Substitutions at the interface of a nanobody with hydroxymethylpyrimidine kinase

The target was hydroxymethylpyrimidine kinase from Pseudomonadota: MAVKRVLVIAGSDPSGGAGIARDVATLAAIGVEAAPVITAITAQTHERFAGFEAVRPEMVRAQIDAALVSGGIGAVKIGMLATAEIAAQVSEALANCERLPVVLDPVLASSSGGTLLDEEGRQVLRERLLPRVFLLTPNLGETAILTGMPAAPTAAGAKAQAERLHALGCRRVLVKDGHGSGEQSSDLLYVEGEQSVAFSAPRRSGSARGTGCTLSSAIAGQLARGMALEDAIRAARAQVLARLQAVAP

The starting binder was a nanobody (VHH): QVQLAESGGGLVQAGGSLRLSCAASGRTSSIVAMGWFRQAPGKERDFVAGIVLSSGSTYYADSVKGRFTITRDNYKNTLYLQMDSLKPEDTAVYYCKGVTQEPGVLGLVDVWGQGTLVTVSS

Here is the predicted structure of the unmutated complex.
Amino acid sequence: MAVKRVLVIAGSDPSGGAGIARDVATLAAIGVEAAPVITAITAQTHERFAGFEAVRPEMVRAQIDAALVSGGIGAVKIGMLATAEIAAQVSEALANCERLPVVLDPVLASSSGGTLLDEEGRQVLRERLLPRVFLLTPNLGETAILTGMPAAPTAAGAKAQAERLHALGCRRVLVKDGHGSGEQSSDLLYVEGEQSVAFSAPRRSGSARGTGCTLSSAIAGQLARGMALEDAIRAARAQVLARLQAVAP
Amino acid sequence: QVQLAESGGGLVQAGGSLRLSCAASGRTSSIVAMGWFRQAPGKERDFVAGIVLSSGSTYYADSVKGRFTITRDNYKNTLYLQMDSLKPEDTAVYYCKGVTQEPGVLGLVDVWGQGTLVTVSS
Repeated sequence: MAVKRVLVIAGSDPSGGAGIARDVATLAAIGVEAAPVITAITAQTHERFAGFEAVRPEMVRAQIDAALVSGGIGAVKIGMLATAEIAAQVSEALANCERLPVVLDPVLASSSGGTLLDEEGRQVLRERLLPRVFLLTPNLGETAILTGMPAAPTAAGAKAQAERLHALGCRRVLVKDGHGSGEQSSDLLYVEGEQSVAFSAPRRSGSARGTGCTLSSAIAGQLARGMALEDAIRAARAQVLARLQAVAP
Repeated sequence: QVQLAESGGGLVQAGGSLRLSCAASGRTSSIVAMGWFRQAPGKERDFVAGIVLSSGSTYYADSVKGRFTITRDNYKNTLYLQMDSLKPEDTAVYYCKGVTQEPGVLGLVDVWGQGTLVTVSS
């Protein structure tokens, strides 16, 4: 059978550091094709977010439907949703695709400080998308926004937020950098009803925009190839490390 | 398991019409999208038309838009392709495809029919 594909639902980022182009590049590096669905056109650099123009919700739905008709979709990666109406259309399009694993990167604000999904959109995400996803990949700040509760920058704080997210219907949560600070950086996987799993590495001083997009896209890509979740996370983390090394001076 | 069986192919003169059918059986509630593809000799299998079951949205290749119409009879679980104003370049084996879900398998699975030959003579 032909090459596996990931349905990538995200905004464009002209800097190339994040967004749908980064997702496509991440998937291509592991031999997985993307079916890109553009939700918004952003105007940003690595340092500044100037704004975005959302795609009409019916056109977002049309892109998803076209990809579904084409076939070969093994997983979904969701990033920037831009609006409540787009979030609702994405939820509706995926409602009858229960076997399709959805990796949701909850893109709520840009790294340069701009709002990427307002409170109305965040509410649609909580109510309609969280119960449907296979894996949520928030950082601690994103957990605080989604739950409405502050997150202590500790493993205990990450666990408390994961439990709140489980109550919102999200069974699998990978809390990125759940330690917060220190010499070790850990991503913490919480699956409802199971013991947590830590993925640790020495904290890196370098930063590149889009490591969250790279991690989530790579996980979705490995799931589309049939890899089990823990192994998919390990492989995706290795790919993020390789990107950080490639952009370091 | 979903099974697809095409029918309705044959020989037709240019300008004529033909209607293809694709009967779906088995776990038909698992189908999320269906479509028609075609393969001319020595060519790759090309998309012709598709329909998403949840929205009813239809899609067509540019080469057939305005001439071909895809429809579905939900009661009979049958997909149709009405082909009007046929041209010699429409000559191909036409395949029905279902995009489905299987219990215990993550992701979507493509299921294909065996194909039906359409020959358009000039």

Numbering is sequential along each chain rather than by an antibody scheme. The site comprised a target helix bearing R61, D65 and V69, met mainly by the binder's CDR2, and target loops around I73 and R99, met by CDR3. Every structure and binding outcome described here came from computation rather than experiment.

The first mutant, I51L with L106W, was predicted to perform better against the target than the starting design. In CDR3, L106 had rested against target P101 and F134; the larger tryptophan kept both and also reached R99. Position 51 in CDR2 only grazed target V69 with either residue. The broad indole ring was the likelier contributor, though it was not tested alone. Both substitutions entered the running best.

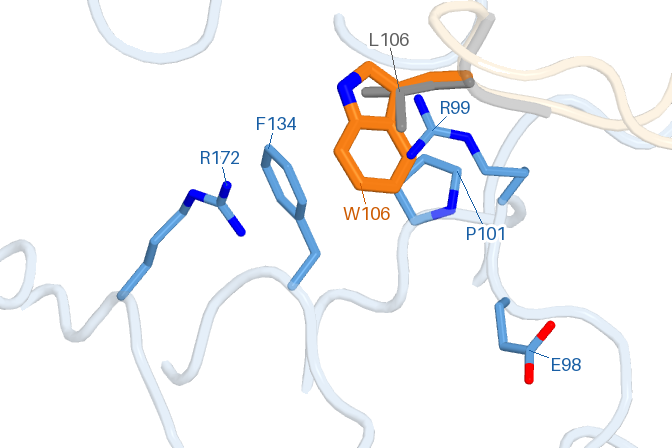
L106W is shown near target R99, P101 and F134, with the old side chain gray, the new one orange and target residues blue. Throughout, dashed lines are the polar contacts of just the one model drawn; the text follows the consensus of the predictions, so the two can differ.

According to the prediction, the V32T, S55D and G107D mutant bound far worse than the running best. It could not be placed reliably on the target. Previously, binder V32 had touched target C97, S55 had hydrogen-bonded to target D65, and G107 had paired with the backbone of target R99. Repulsion between D55 and target D65 was one plausible cause.

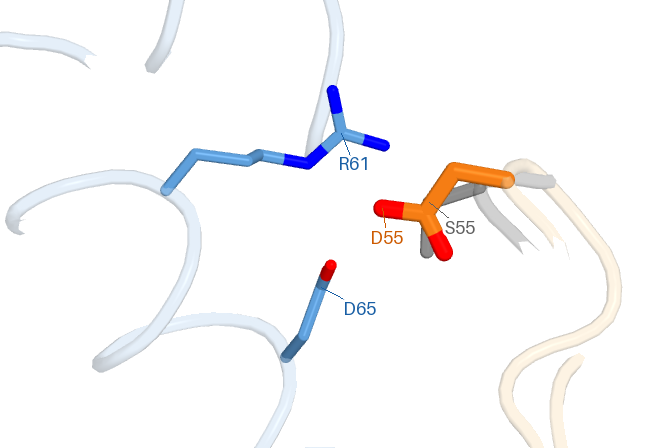
S55D is laid onto the earlier design's pose beside target R61 and D65.

K97S with L108S, both in CDR3, was likely a large setback. Serine at 97 lost the lysine's hydrogen bond to the backbone of target S70. Serine at 108 kept its backbone bonds and added a bond to target I73, but gave up the leucine's packing against target I73 and L100. An extra polar contact apparently could not replace the reach and nonpolar bulk of the original pair.

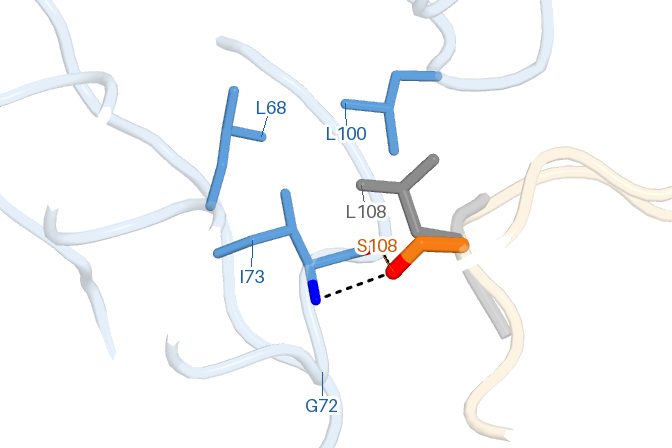
L108S is shown with target L68, G72, I73 and L100.

In the modelled complex, M34F with S57D was a strongly affinity-reducing change. Position 34 in CDR1 remained marginal to the interface. In CDR2, a serine hydrogen-bonded to target D65 became a carboxylate beside that acid, suggesting charge repulsion. Nearby, binder Y59 exchanged its contacts with target A62 and A66 for a bond to D65.

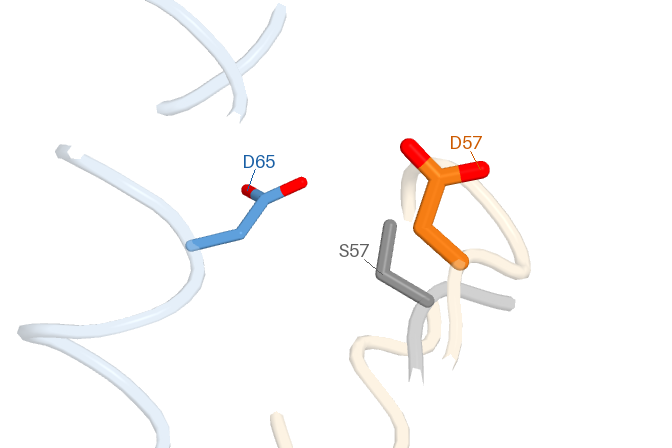
S57D is shown beside target D65.

The mutant carrying Y59M and V105I was predicted to outperform the running best. In CDR2, methionine gave up the tyrosine's bond to the backbone of target A62, but lay against target V69 as well as D65 and A66. A flexible nonpolar chain may have fitted this helix face better. Position 105 kept its backbone bond to target R99. Both substitutions were carried forward.

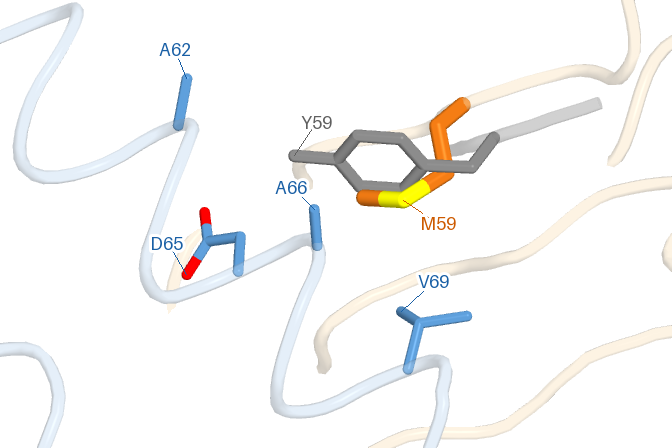
Y59M is shown with target A62, D65, A66 and V69.

By the prediction, the S54Y and G104D mutant bound about as well as the running best. In CDR2, S54 had bonded to target R61, whereas tyrosine bonded to target D65 and lay against it, E92 and A93. Position 104 still only brushed target R99, although binder E102 and P103 gained backbone bonds to that residue. The added contacts brought no net benefit, and neither substitution was kept.

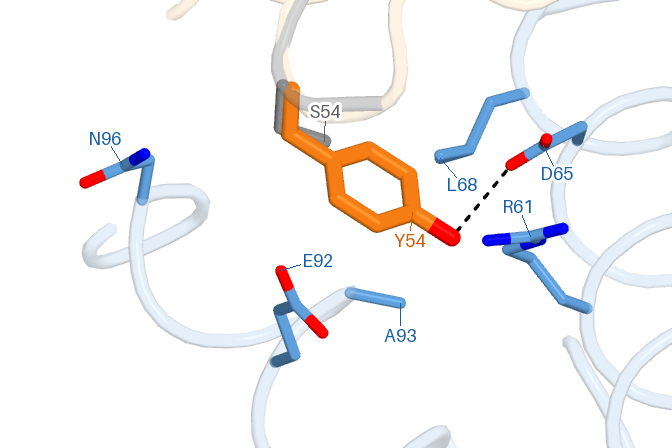
S54Y is shown among target R61, D65, E92 and A93.

L51E with D110G was likely a major setback. Both positions had been peripheral, L51 near target V69 and D110 near target G71 and G72. Glutamate remained peripheral and glycine made no lasting contact, so direct contacts explained little. Elsewhere, binder S54, K97 and L108 lost bonds to target R61, V69 and K4, respectively, suggesting that the binding loops had shifted.

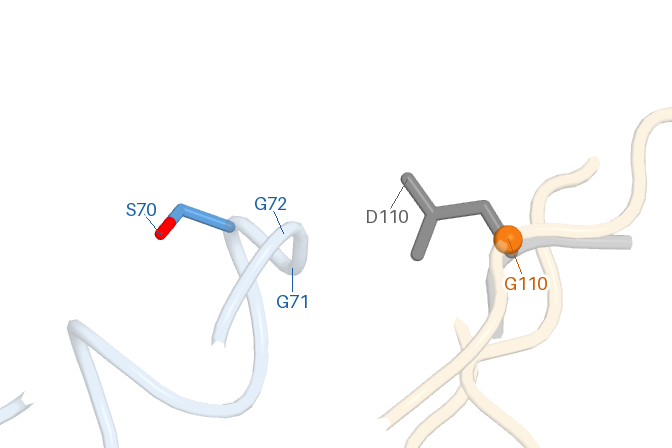
D110G is shown near target S70, G71 and G72.

Together, G50V, S54Y and D110N reduced the computed affinity sharply. Y54 made the same contacts as before and N110 stayed peripheral. V50 now pressed on target V69, while binder framework residue F47 lost its contact there, and bonds to target S70 and K4 disappeared. Crowding by the valine was a reasonable inference, although removal of D110 may also have mattered.

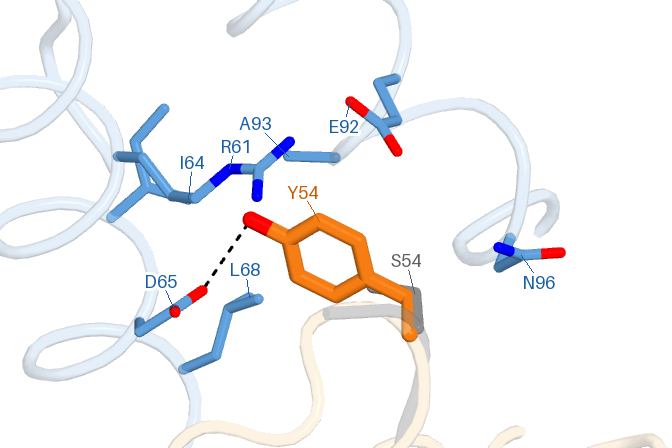
S54Y is shown with target R61, I64, D65, L68, E92 and A93.

Against the target, the K97R and G107W form was expected to perform far worse than the running best. Arginine kept the bond to the backbone of target V69 but lost that to S70. Tryptophan lay against target K4 and G74, and the glycine's backbone pairing with target R99 vanished, as did contacts to R99 from binder Q101, I105 and W106. The bulky ring probably displaced this stretch of CDR3.

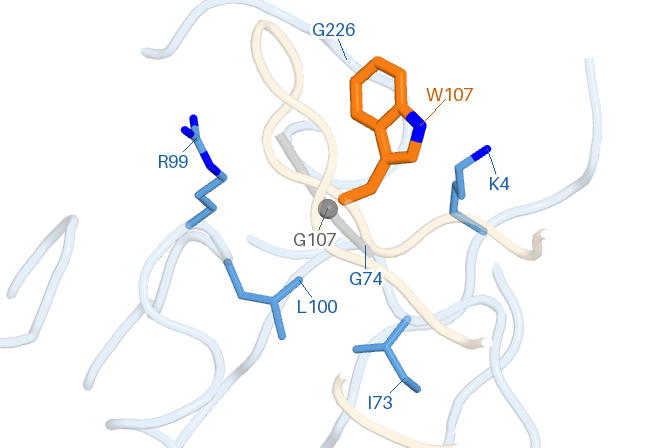
G107W is shown with target K4, G74, R99 and G226.

According to the prediction, the V32I and I105V mutant bound much like the running best. In CDR1, isoleucine reached target N96 as well as C97, while position 105 held target R99 through its backbone with either side chain. This hinted that Y59M had mattered more than V105I in their earlier pairing. The running best was unchanged.

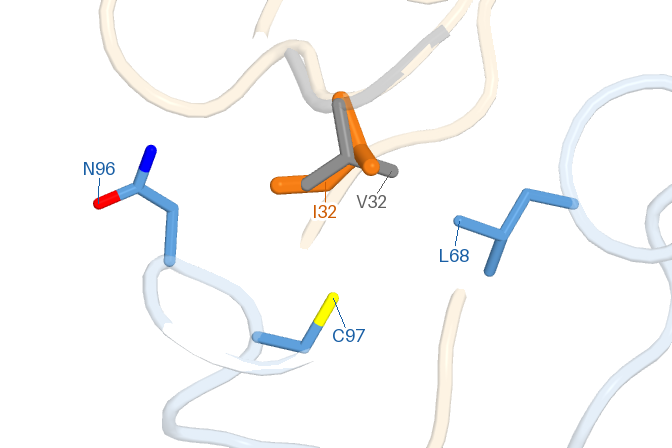
V32I is shown beside target L68, N96 and C97.

A33L with L51R was likely a severe setback. In CDR1, leucine reached target L68 in addition to V69, while R51 had no stable partner on the target. Binder S54, S55 and S57 all lost their hydrogen bonds to target R61 or D65. Either larger side chain could have pushed CDR2 away from the helix.

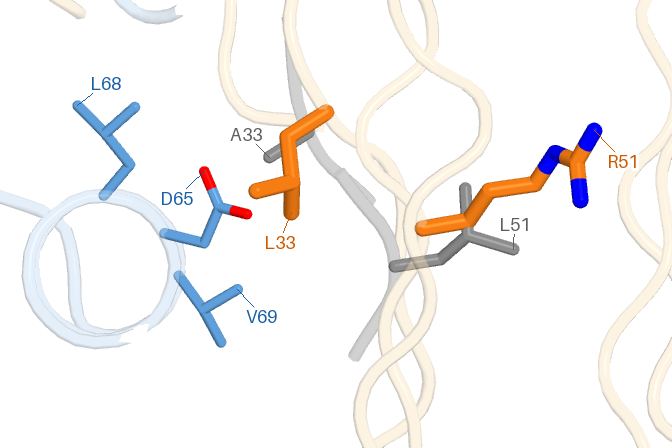
A33L and L51R are shown with target D65, L68 and V69.

In the modelled complex, the combination of S30G, L53F and S54Y was affinity-enhancing. Positions 30 and 53 made no consistent target contact before or after. Y54 again traded the bond to target R61 for one to D65, and this time packed against target L68 as well as D65, E92 and A93. Binder V32 also reached L68, while K97 lost its bond to target V69. Since S54Y had appeared in mutants that did not improve, any benefit seemed to depend on its companions, perhaps through loop shape. All three substitutions were kept.

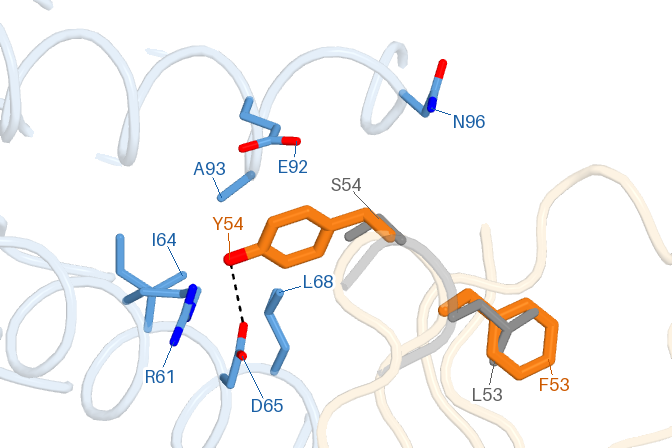
S54Y and L53F are shown with target R61, D65, L68, E92 and A93.

The V32T and L108R form was predicted to perform far worse than the running best. No dependable binding pose emerged. V32 had lain against target L68 and C97, and L108 against target L100, so both substitutions put polar groups at largely nonpolar contacts. Their separate effects remained unknown.

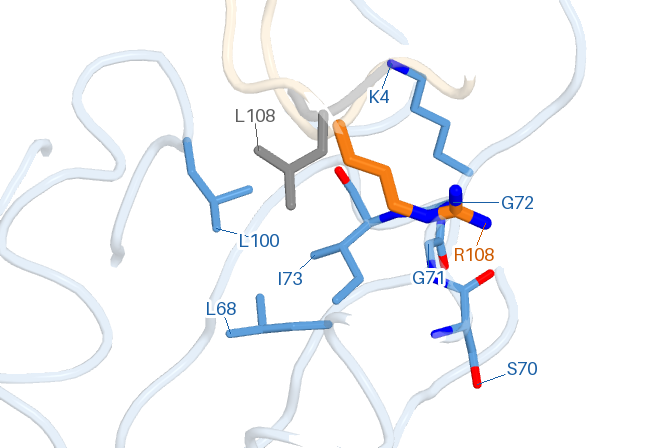
L108R is laid onto the earlier design's pose near target K4, I73 and L100.

By the prediction, the M59Y and Q101K mutant bound far worse than the running best. Its position on the target was uncertain. Tyrosine at 59 had been accommodated earlier, which cast suspicion on Q101K in CDR3. The glutamine had bonded to the backbone of target N96, E98 and R99. Lysine cannot both donate and accept hydrogen bonds as an amide does, and would bring positive charge near target R99.

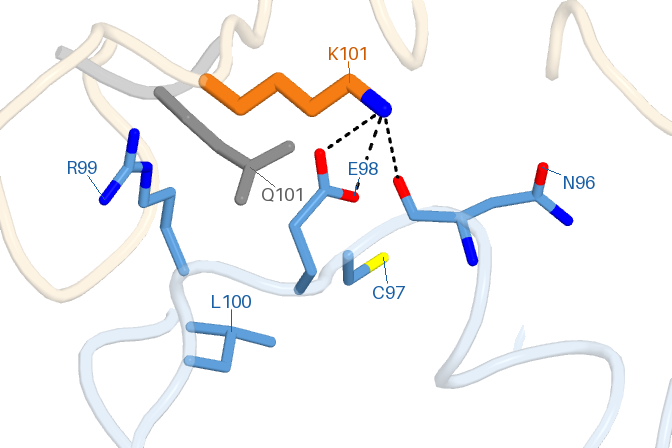
Q101K is shown with target N96, C97, E98, R99 and L100.

The best design overall carried S30G, I51L, L53F, S54Y, Y59M, V105I and L106W. It had a confidently modelled interface and was predicted to bind far better than the start. Its sequence was: QVQLAESGGGLVQAGGSLRLSCAASGRTSGIVAMGWFRQAPGKERDFVAGLVFYSGSTMYADSVKGRFTITRDNYKNTLYLQMDSLKPEDTAVYYCKGVTQEPGIWGLVDVWGQGTLVTVSS

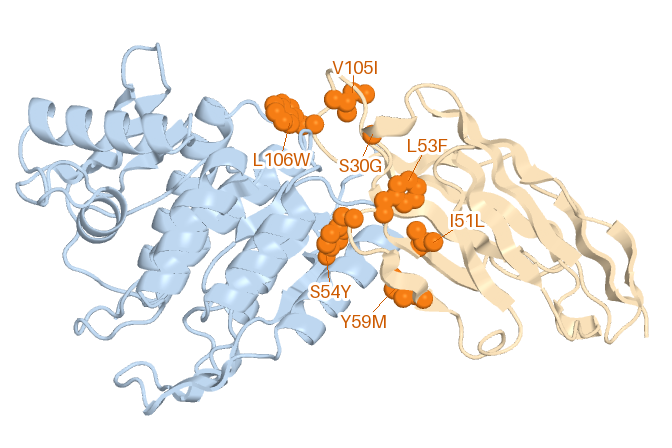
The whole final complex is shown with the target pale blue, the binder pale orange and side chains that differ from the start as orange spheres.

Along the target helix, the predictions favored neutral hydrogen-bond donors at binder positions 55 and 57, facing target D65, and nonpolar residues around target L68 and V69, supplied by V32, A33, F47 and M59. Tyrosine at 54 extended this surface in the company of G30 and F53. Along the target loops, they favored K97 and Q101 for bonding to backbone, glycine at 107 for close approach to target R99, tryptophan at 106 over target P101 and F134, and leucine at 108 against target L100. Binder positions 32 and 105 appeared to accept valine or isoleucine.

The predictions disfavored mutants with acids beside target D65, extra bulk at binder positions 33, 50 or 107, charge at 51, polar residues at 32 or 108, or replacements of K97, Q101 or D110. Because every mutant combined substitutions, each of these preferences remained an inference.